# Sequence changes in a minibinder against a Thioalkalivibrio DUF3144 protein

The target is a DUF3144 domain-containing protein from Thioalkalivibrio. Its binding site is almost entirely helical and mixes small and branched hydrophobic side chains with polar and charged ones. All structures and binding effects described here come from computational prediction, and none has been measured.

Target sequence: MSAQDNAPSISELSTRFIELANQIKDEGVDVKRVSSALMQASAIYATYAAAGNQGYLQESGVKRVADVYLNGLREIQKVKKASAEQEGLKARESTAPTPVDGGGESGDR

Starting binder, 81 residues: SVIRPTPRLVRELERIFDSVALAMARIAAGENDSSPEEISALLERRLARFIDRYARSEADRAALERLVLRVRRKFYNVDLI

Co-folded model of the target and the binder:
Amino acid sequence: MSAQDNAPSISELSTRFIELANQIKDEGVDVKRVSSALMQASAIYATYAAAGNQGYLQESGVKRVADVYLNGLREIQKVKKASAEQEGLKARESTAPTPVDGGGESGDR
Amino acid sequence: SVIRPTPRLVRELERIFDSVALAMARIAAGENDSSPEEISALLERRLARFIDRYARSEADRAALERLVLRVRRKFYNVDLI
């Protein structure tokens, strides 16, 4: 009985959408149009998830959905910034002193 | 020796991120009154406690911080493009 193991995670579901978006881009659609289309699709599906097939959101619900999106977008920027900083630290560590026995100036071990 | 990432550590981190994803979905659907910022702050506290629980040295902390970043990158799918 592993019902929790059978449900796809958010990242697994997101992967499916990203792969389709990349396929559309690779067919020649400009990436800005693909991005815009994804945002539109997300907006209508968020409305459906919160208000049902025939419903709509009051302004407070619109703001709530927008706030979740904004938070996610901001978190992605933090991840990308942290990765750039880690790569910089990794480069400095490669040039940091390593044990050398009187032969190594080539930057290998 | 420096702590190594194991499947169990990765799964623990993945569970932390999955709980955040569920909370965000409920906020968007109007089923949770928390703000997204409150949920993100809770995430950061849980990640800090995870590191504190397992780190025995500054080298461990650096390794765990890299692991957290790796799992976060996977969670947000930042490498798929």
């Amino acid at each position: 009985m592993s019902a929790q193991d059978n449900a796809p995670s958010i990242s697994e579901l997101s992967t499916r959408f990203i792969e389709l978006a990349n396929q559309i881009k690779d067919e020649g659609v400009d990436v800005k149009r693909v991005s815009s289309a994804l945002m539109q699709a997300s907006a209508i599906y968020a409305t459906y998830a919160a208000a049902g097939n025939q419903g709509y959101l009051q302004e407070s619900g619109v703001k709530r959905v927008a706030d979740v999106y904004l938070n996610g977008l901001r978190e992605i920027q933090k991840v990308k910034k942290a990765s750039a900083e880690q790569e910089g630290l990794k480069a400095r560590e490669s040039t940091a002193p390593t044990p050398v026995d009187g032969g190594g100036e080539s930057g290998d071990r | 020796s420096v702590i190594r990432p194991t499947p169990r550590l990765v799964r623990e981190l993945e569970r932390i991120f999955d709980s955040v994803a569920l909370a965000m979905a409920r906020i968007a659907a109007g089923e949770n009154d928390s703000s997204p910022e409150e949920i993100s702050a809770l995430l950061e506290r849980r990640l800090a406690r995870f590191i504190d629980r397992y780190a025995r040295s500054e080298a461990d902390r650096a390794a765990l911080e890299r692991l957290v970043l790796r799992v976060r990158r996977k969670f947000y799918n930042v490498d798929l493009i």

In the starting model, binder helix 1 lies against target Ile10, Arg64 and Val68, and helix 2 meets target Asp67, Val68 and Asn71. Helix 3 follows the target from Glu75 to Gln86, and the terminal loop reaches the target stretch from Ser11 to Asn22. Every change is made in the binder, and each variant is compared with the working design, the best one so far.

1. Ala28Tyr + Arg73Met + Phe75His has a negative predicted effect. In helix 1, Tyr28 reaches beyond target Val68 to Ala46 and Val65, while in helix 3 His75 gains a backbone hydrogen bond to target Ser11. Met73 still rests against target Val79 and Ser83 but loses arginine's hydrogen bond to the serine, which may outweigh the gains. The starting binder remains the working design.

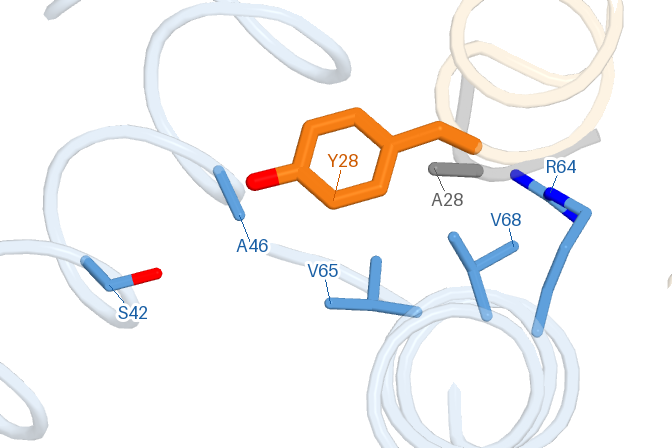
Ala28Tyr beside target Ala46, Val65 and Val68, with the old side chain in gray, the new one in orange and target residues in blue. Only one of the repeated predictions is pictured each time, with dashes for its possible hydrogen bonds; the text goes by what most predictions agree on, which may be fewer bonds.

2. With Asp18Glu, predicted affinity rises. The aspartate in helix 1 only grazes target Ser9, whereas glutamate packs against it and hydrogen-bonds to the backbone of target Ile10. The extra methylene probably brings the carboxylate within reach of the backbone amide, at no change in charge. Glu18 is carried forward.

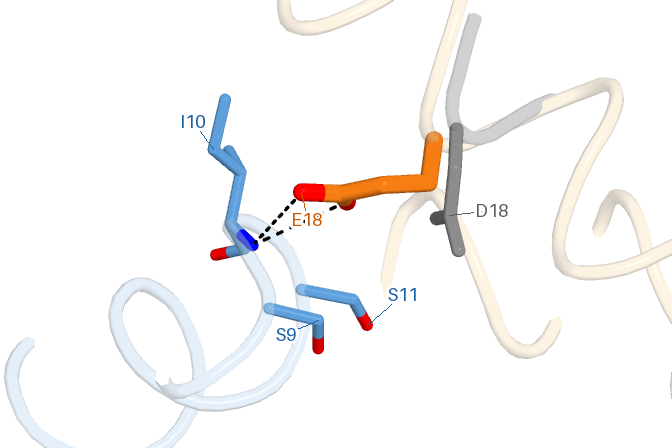
Asp18Glu with target Ser9, Ile10 and Ser11.

3. Ala29Leu + Tyr76Ala + Val78Pro is strongly disfavored by the calculation. Leu29 gains contact with target Ala49 and Ala50, but removing the ring at binder position 76 gives up packing against target Glu75 and Ile76. Pro78 stays on target Val79, while nearby hydrogen bonds to target Ser11 and Thr15 disappear. Both the missing ring and a loop constrained by proline are plausible causes.

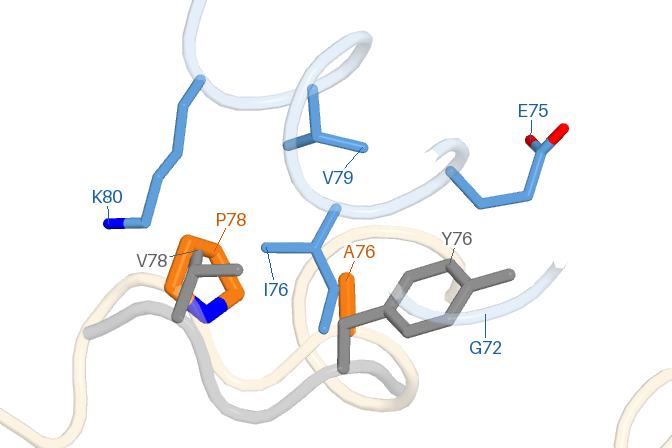
Val78Pro and Tyr76Ala with target Glu75, Ile76, Val79 and Lys80.

4. Met24Thr + Arg73Val + Ile81Gln makes the modelled interaction much weaker. Binder positions 24 and 81 have only marginal contacts before and after. Valine at 73 appears too short to replace arginine's packing against target Val79, and its side chain cannot hydrogen-bond to target Ser83. The backbone of binder Leu80 also loses its bond to target Asn22.

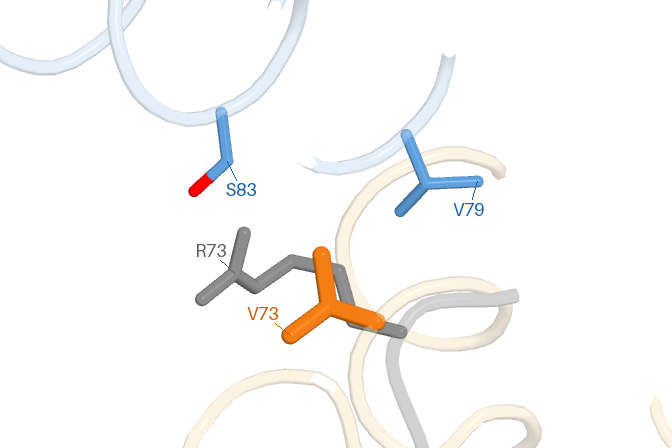
Arg73Val with target Val79 and Ser83.

5. Leu22Asn + Ser40Ala leaves predicted affinity about the same and is not kept. Asn22 largely withdraws from target Ile10, and Ala40 in helix 2 lacks the hydroxyl that bonded to target Asn71. Either these contacts contribute little, or new packing between binder Arg73 and target Ser83 offsets their loss.

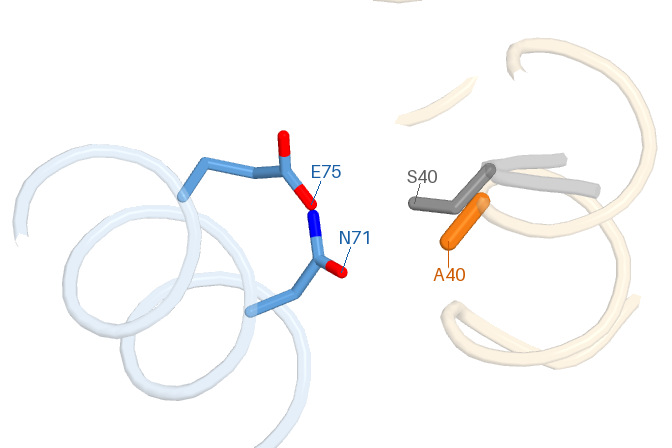
Ser40Ala with target Asn71 and Glu75.

6. Ala21Asp + Arg73Val + Asn77Met is far less likely to bind, by the model. In the terminal loop, Asn77 hydrogen-bonds to target Ser11, Ser14 and Thr15, whereas methionine finds no stable contact. Val73 again gives up the bond to target Ser83. Asp21 puts a charge against hydrophobic target Ile10, whose backbone bond with binder Glu18 is lost. Any of these could contribute.

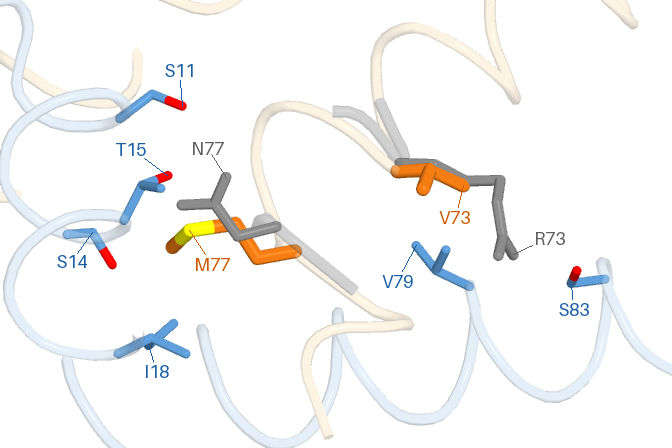
Asn77Met and Arg73Val with target Ser11, Ser14, Thr15, Ile18, Val79 and Ser83.

7. With Ala21Pro + Gly30Ala, predicted affinity falls sharply. Pro21 still touches target Ile10, and Ala30 in the following loop settles against target Arg64. However, binder Leu22 and Ala28 lose their packing against target Ile10 and Val68, respectively, and binder Ile27 loses a backbone bond to target Arg64. Proline lacks the amide hydrogen that a helix uses, so distortion of helix 1 is a reasonable inference.

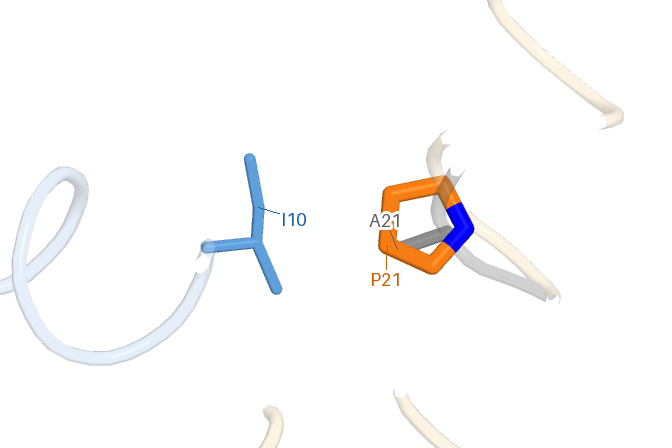
Ala21Pro with target Ile10.

8. Ala29Glu + Glu44Tyr has a large negative predicted effect. The binder can no longer be placed reliably, so contacts cannot explain the result. Beforehand, Ala29 lies near target Ala50, where a carboxylate may be poorly accommodated. Glu44 in helix 2 lies near the like charge of target Glu75, but removing that apparent repulsion does not rescue the pair.

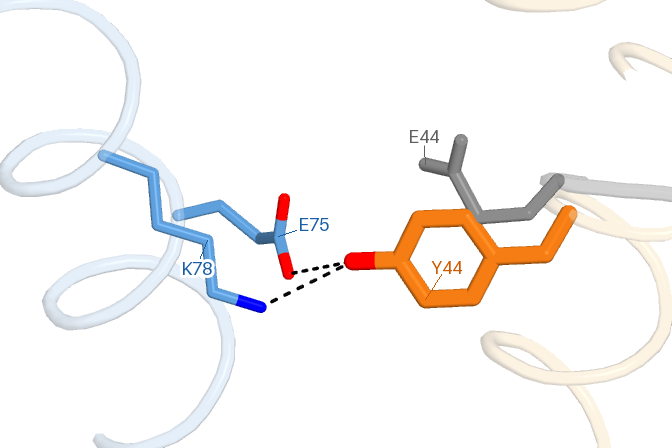
Glu44Tyr with target Glu75 and Lys78.

9. The calculation disfavors Glu37Tyr + Arg73His. Binder position 37 only brushes target Asn71 with either side chain, and His73 preserves both the packing against target Val79 and the hydrogen bond to target Ser83. The contacts therefore offer no clear reason for the decline.

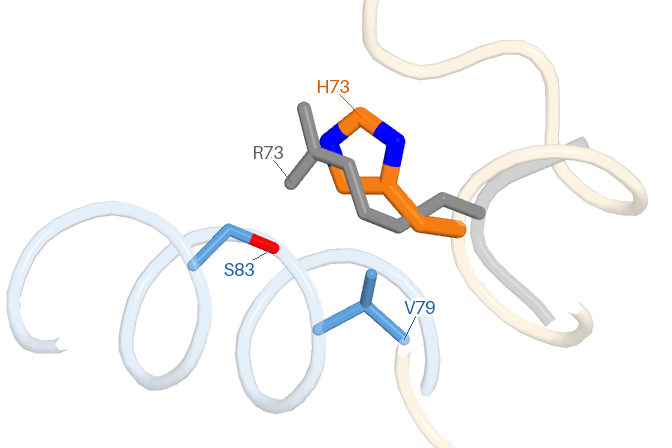
Arg73His with target Val79 and Ser83.

10. Arg72Phe + Arg73Leu weakens the modelled interaction. Both new helix 3 side chains lie against target Val79, and Leu73 also touches target Ser83 without hydrogen-bonding to it. Binder Val78 loses its contact with target Val79. Despite added packing at target Gln86 and Thr15, more hydrophobic surface seems a poor exchange for these arginines.

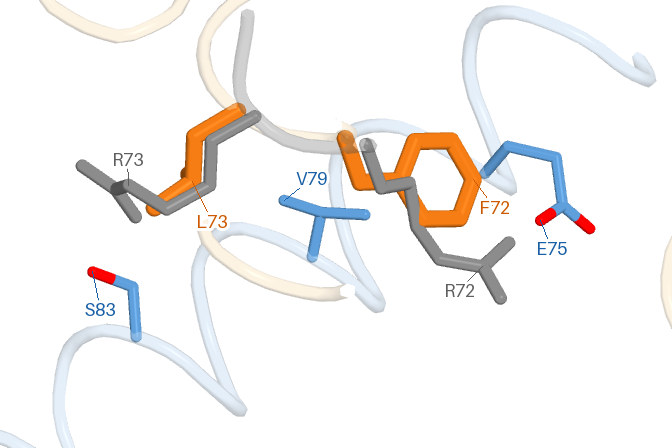
Arg73Leu and Arg72Phe with target Glu75, Val79 and Ser83.

11. Leu22Phe + Ala28Lys + Leu80Asn is roughly neutral in the calculation and is not adopted. Phe22 leaves target Ile10, while Lys28 keeps contact with target Val65 and Val68. Asn80 retains target Ile18 but loses Thr15 and Asn22. New packing by binder Met24 and Phe75, against target Val68 and Ile10 respectively, may compensate.

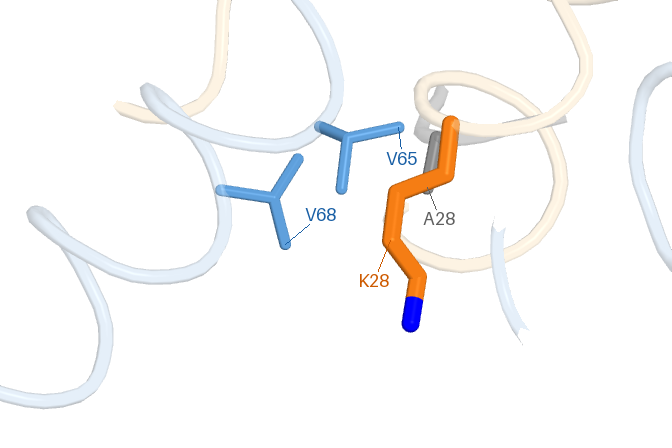
Ala28Lys with target Val65 and Val68.

12. Ala29Val + Phe75His + Val78Leu is more likely to bind, by the model. Val29 packs against target Ala49 and Ala50, a patch that alanine scarcely reaches. His75 keeps the backbone bond to target Ser11 without phenylalanine's packing there, and Leu78 presents a longer aliphatic side chain to target Val79. A better hydrophobic fit is plausible, although this variant cannot apportion the gain. All three changes enter the working design.

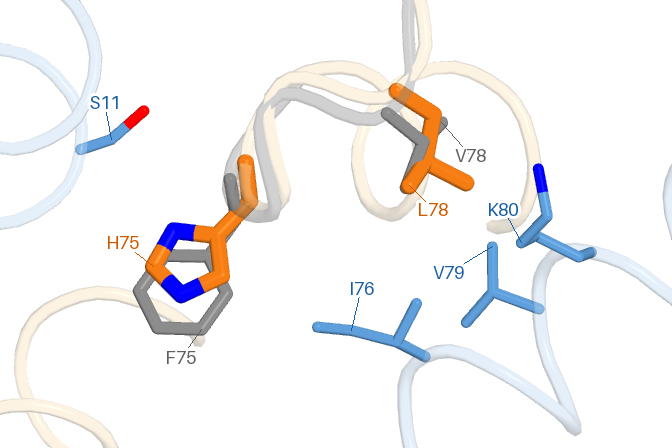
Val78Leu and Phe75His with target Ser11, Ile76, Val79 and Lys80.

13. For Pro36Glu + Asn77Pro, the predicted effect is strongly negative. Glu36 in helix 2 loses proline's contact with target Val68 and brings a negative charge close to target Asp67. Pro77 makes none of asparagine's hydrogen bonds, and binder Tyr76 slips off target Val79. Charge repulsion and a restricted loop backbone may both play a part.

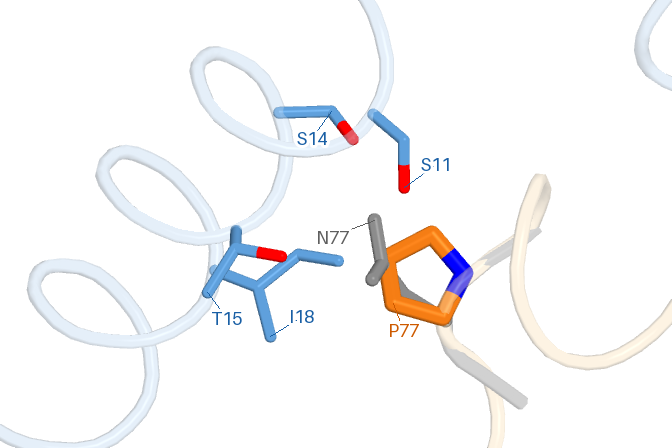
Asn77Pro with target Ser11, Ser14, Thr15 and Ile18.

14. Glu18Val + Leu69Lys sends predicted affinity steeply down. No dependable binding arrangement emerges, so only the former contacts can be interpreted. Valine cannot reproduce glutamate's hydrogen bond to the target Ile10 backbone, and lysine adds a charge where leucine in helix 3 rests against target Ala82 and Gln86. A cost at position 18 would agree with variant 2, but it is not isolated here.

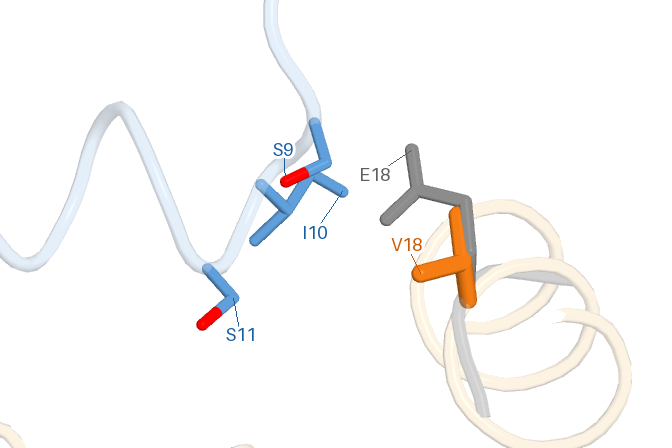
Glu18Val, laid onto the earlier design's pose, with target Ser9, Ile10 and Ser11.

15. Ala28Asn + Tyr76Phe leaves the modelled interaction essentially unchanged, and neither change is retained. Asn28 makes closer contact with target Val68, and Phe76 covers target Ile76 and Val79 as tyrosine does. Together with the alanine in variant 3, this suggests that the ring matters more than its hydroxyl.

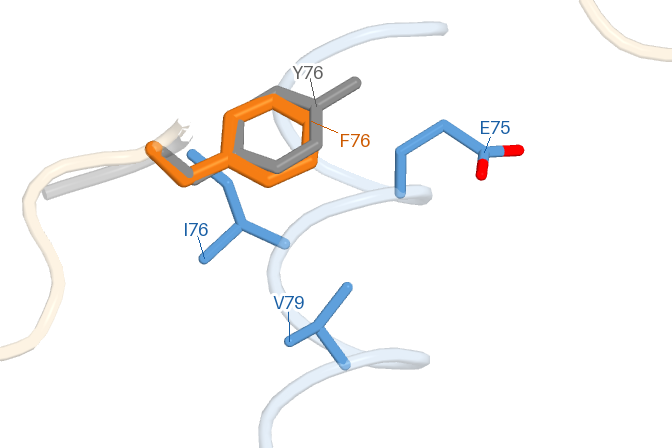
Tyr76Phe with target Glu75, Ile76 and Val79.

16. Leu69Met + Leu78Asn is less likely to bind, by the model. Met69 keeps contact with target Ala82 but not Gln86. Asn78 still touches target Val79, though a polar amide is probably a poorer partner for that hydrocarbon surface. Binder Tyr76 also loses target Val79, and binder Asn77 loses its bond to the target Ser11 backbone.

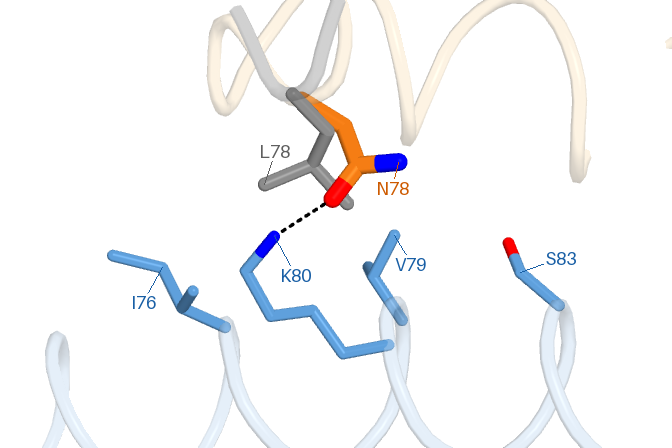
Leu78Asn with target Ile76, Val79, Lys80 and Ser83.

17. Val29Ala, a return to the starting residue, has no appreciable predicted effect. Packing against target Ala49 and Ala50 fades, while binder Ala28 regains target Val68. The valine thus appears dispensable, which points to His75, Leu78 or both as the source of the gain in variant 12. The working design keeps Val29.

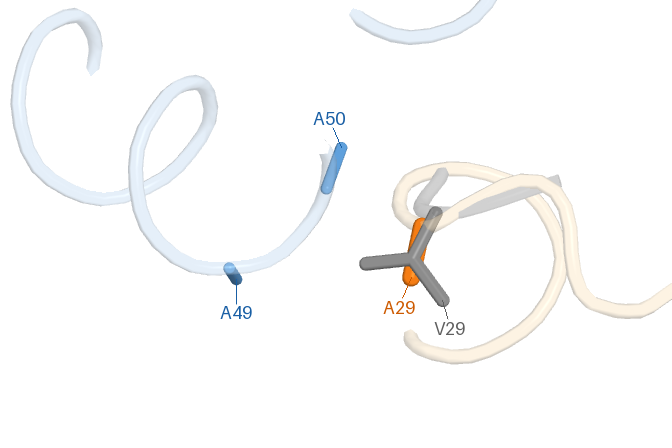
Val29Ala with target Ala49 and Ala50.

18. Arg72Ala + Asn77Gly is favored by the calculation. Ala72 stays against target Val79 but gives up a salt bridge with target Glu75, which now accepts a hydrogen bond from binder Ser40. Gly77 loses the bonds to target Ser11, Ser14 and Thr15 and only skims target Ile18. These losses do not explain a gain. Glycine may allow a loop conformation that methionine and proline do not, but the two changes are not tested separately. Both are carried forward.

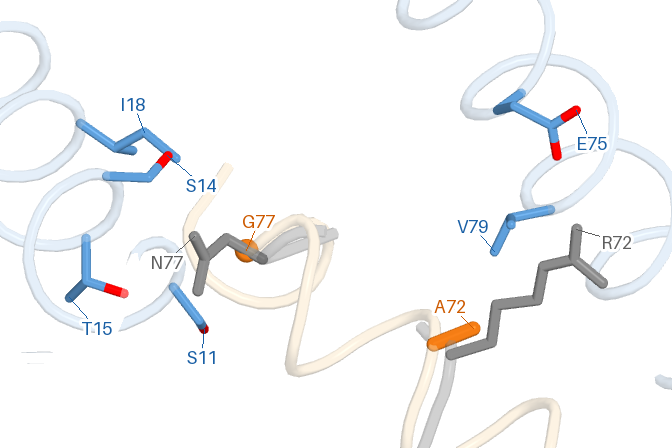
Asn77Gly and Arg72Ala with target Ser11, Ser14, Thr15, Ile18, Glu75 and Val79.

19. With Val29Ala + Leu69Val + Ile81Val, predicted affinity holds about level, and the working design stands. Ala29 again loosens from target Ala49 and Ala50 as binder Ala28 regains target Val68. Val69 trades target Ala82 for Ser83 while keeping Gln86, and Val81 remains peripheral. Smaller aliphatic side chains seem to be tolerated at these positions.

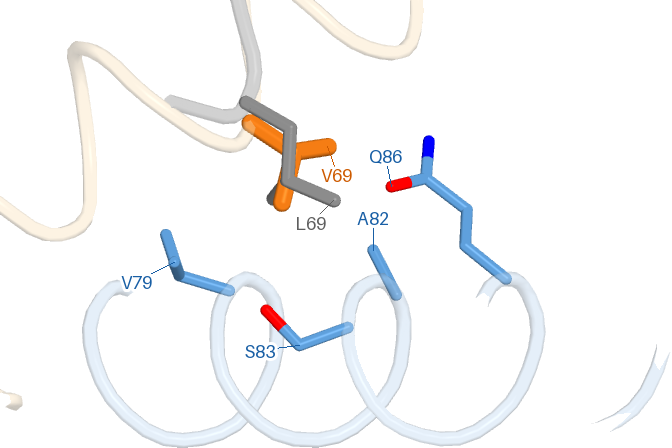
Leu69Val with target Val79, Ala82, Ser83 and Gln86.

The best design overall is variant 18, which carries Asp18Glu + Ala29Val + Arg72Ala + Phe75His + Asn77Gly + Val78Leu. The calculation strongly favors it over the starting binder and models its interface with confidence.

Final sequence: SVIRPTPRLVRELERIFESVALAMARIAVGENDSSPEEISALLERRLARFIDRYARSEADRAALERLVLRVARKHYGLDLI

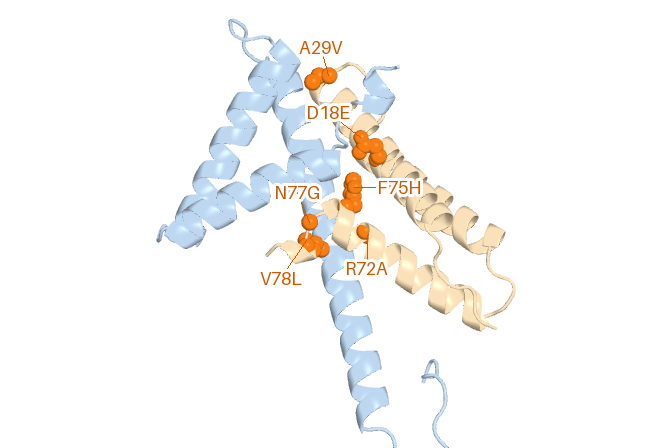
The final complex, with the target in pale blue, the binder in pale orange and side chains that differ from the start as orange spheres.

The predictions favor a binder that engages both the target's Ser9 to Ser11 segment and its hydrophobic surface at Ile76 and Val79. Glutamate at binder position 18, long enough to reach the target backbone, is the only gain traced to a single change. Combined changes support an aromatic ring at 76, leucine at 78 with histidine at 75, and alanine at 72 with glycine at 77. They also favor keeping binder Ala21 against target Ile10, binder Pro36 against target Val68, and leucine or valine at 69. Binder Arg73, which hydrogen-bonds to target Gln86 in the final model, appears worth keeping, since every variant that replaces it is disfavored, although it is never changed alone.

Binder positions 22, 28, 40 and 80 tolerate some substitution in the model, and either alanine or valine serves at 29. The features to avoid, all inferred from combined changes, are proline at binder positions 21, 77 or 78, acidic side chains at 21, 29 or 36, a polar residue at 78, and loss of the carboxylate at 18 or the ring at 76.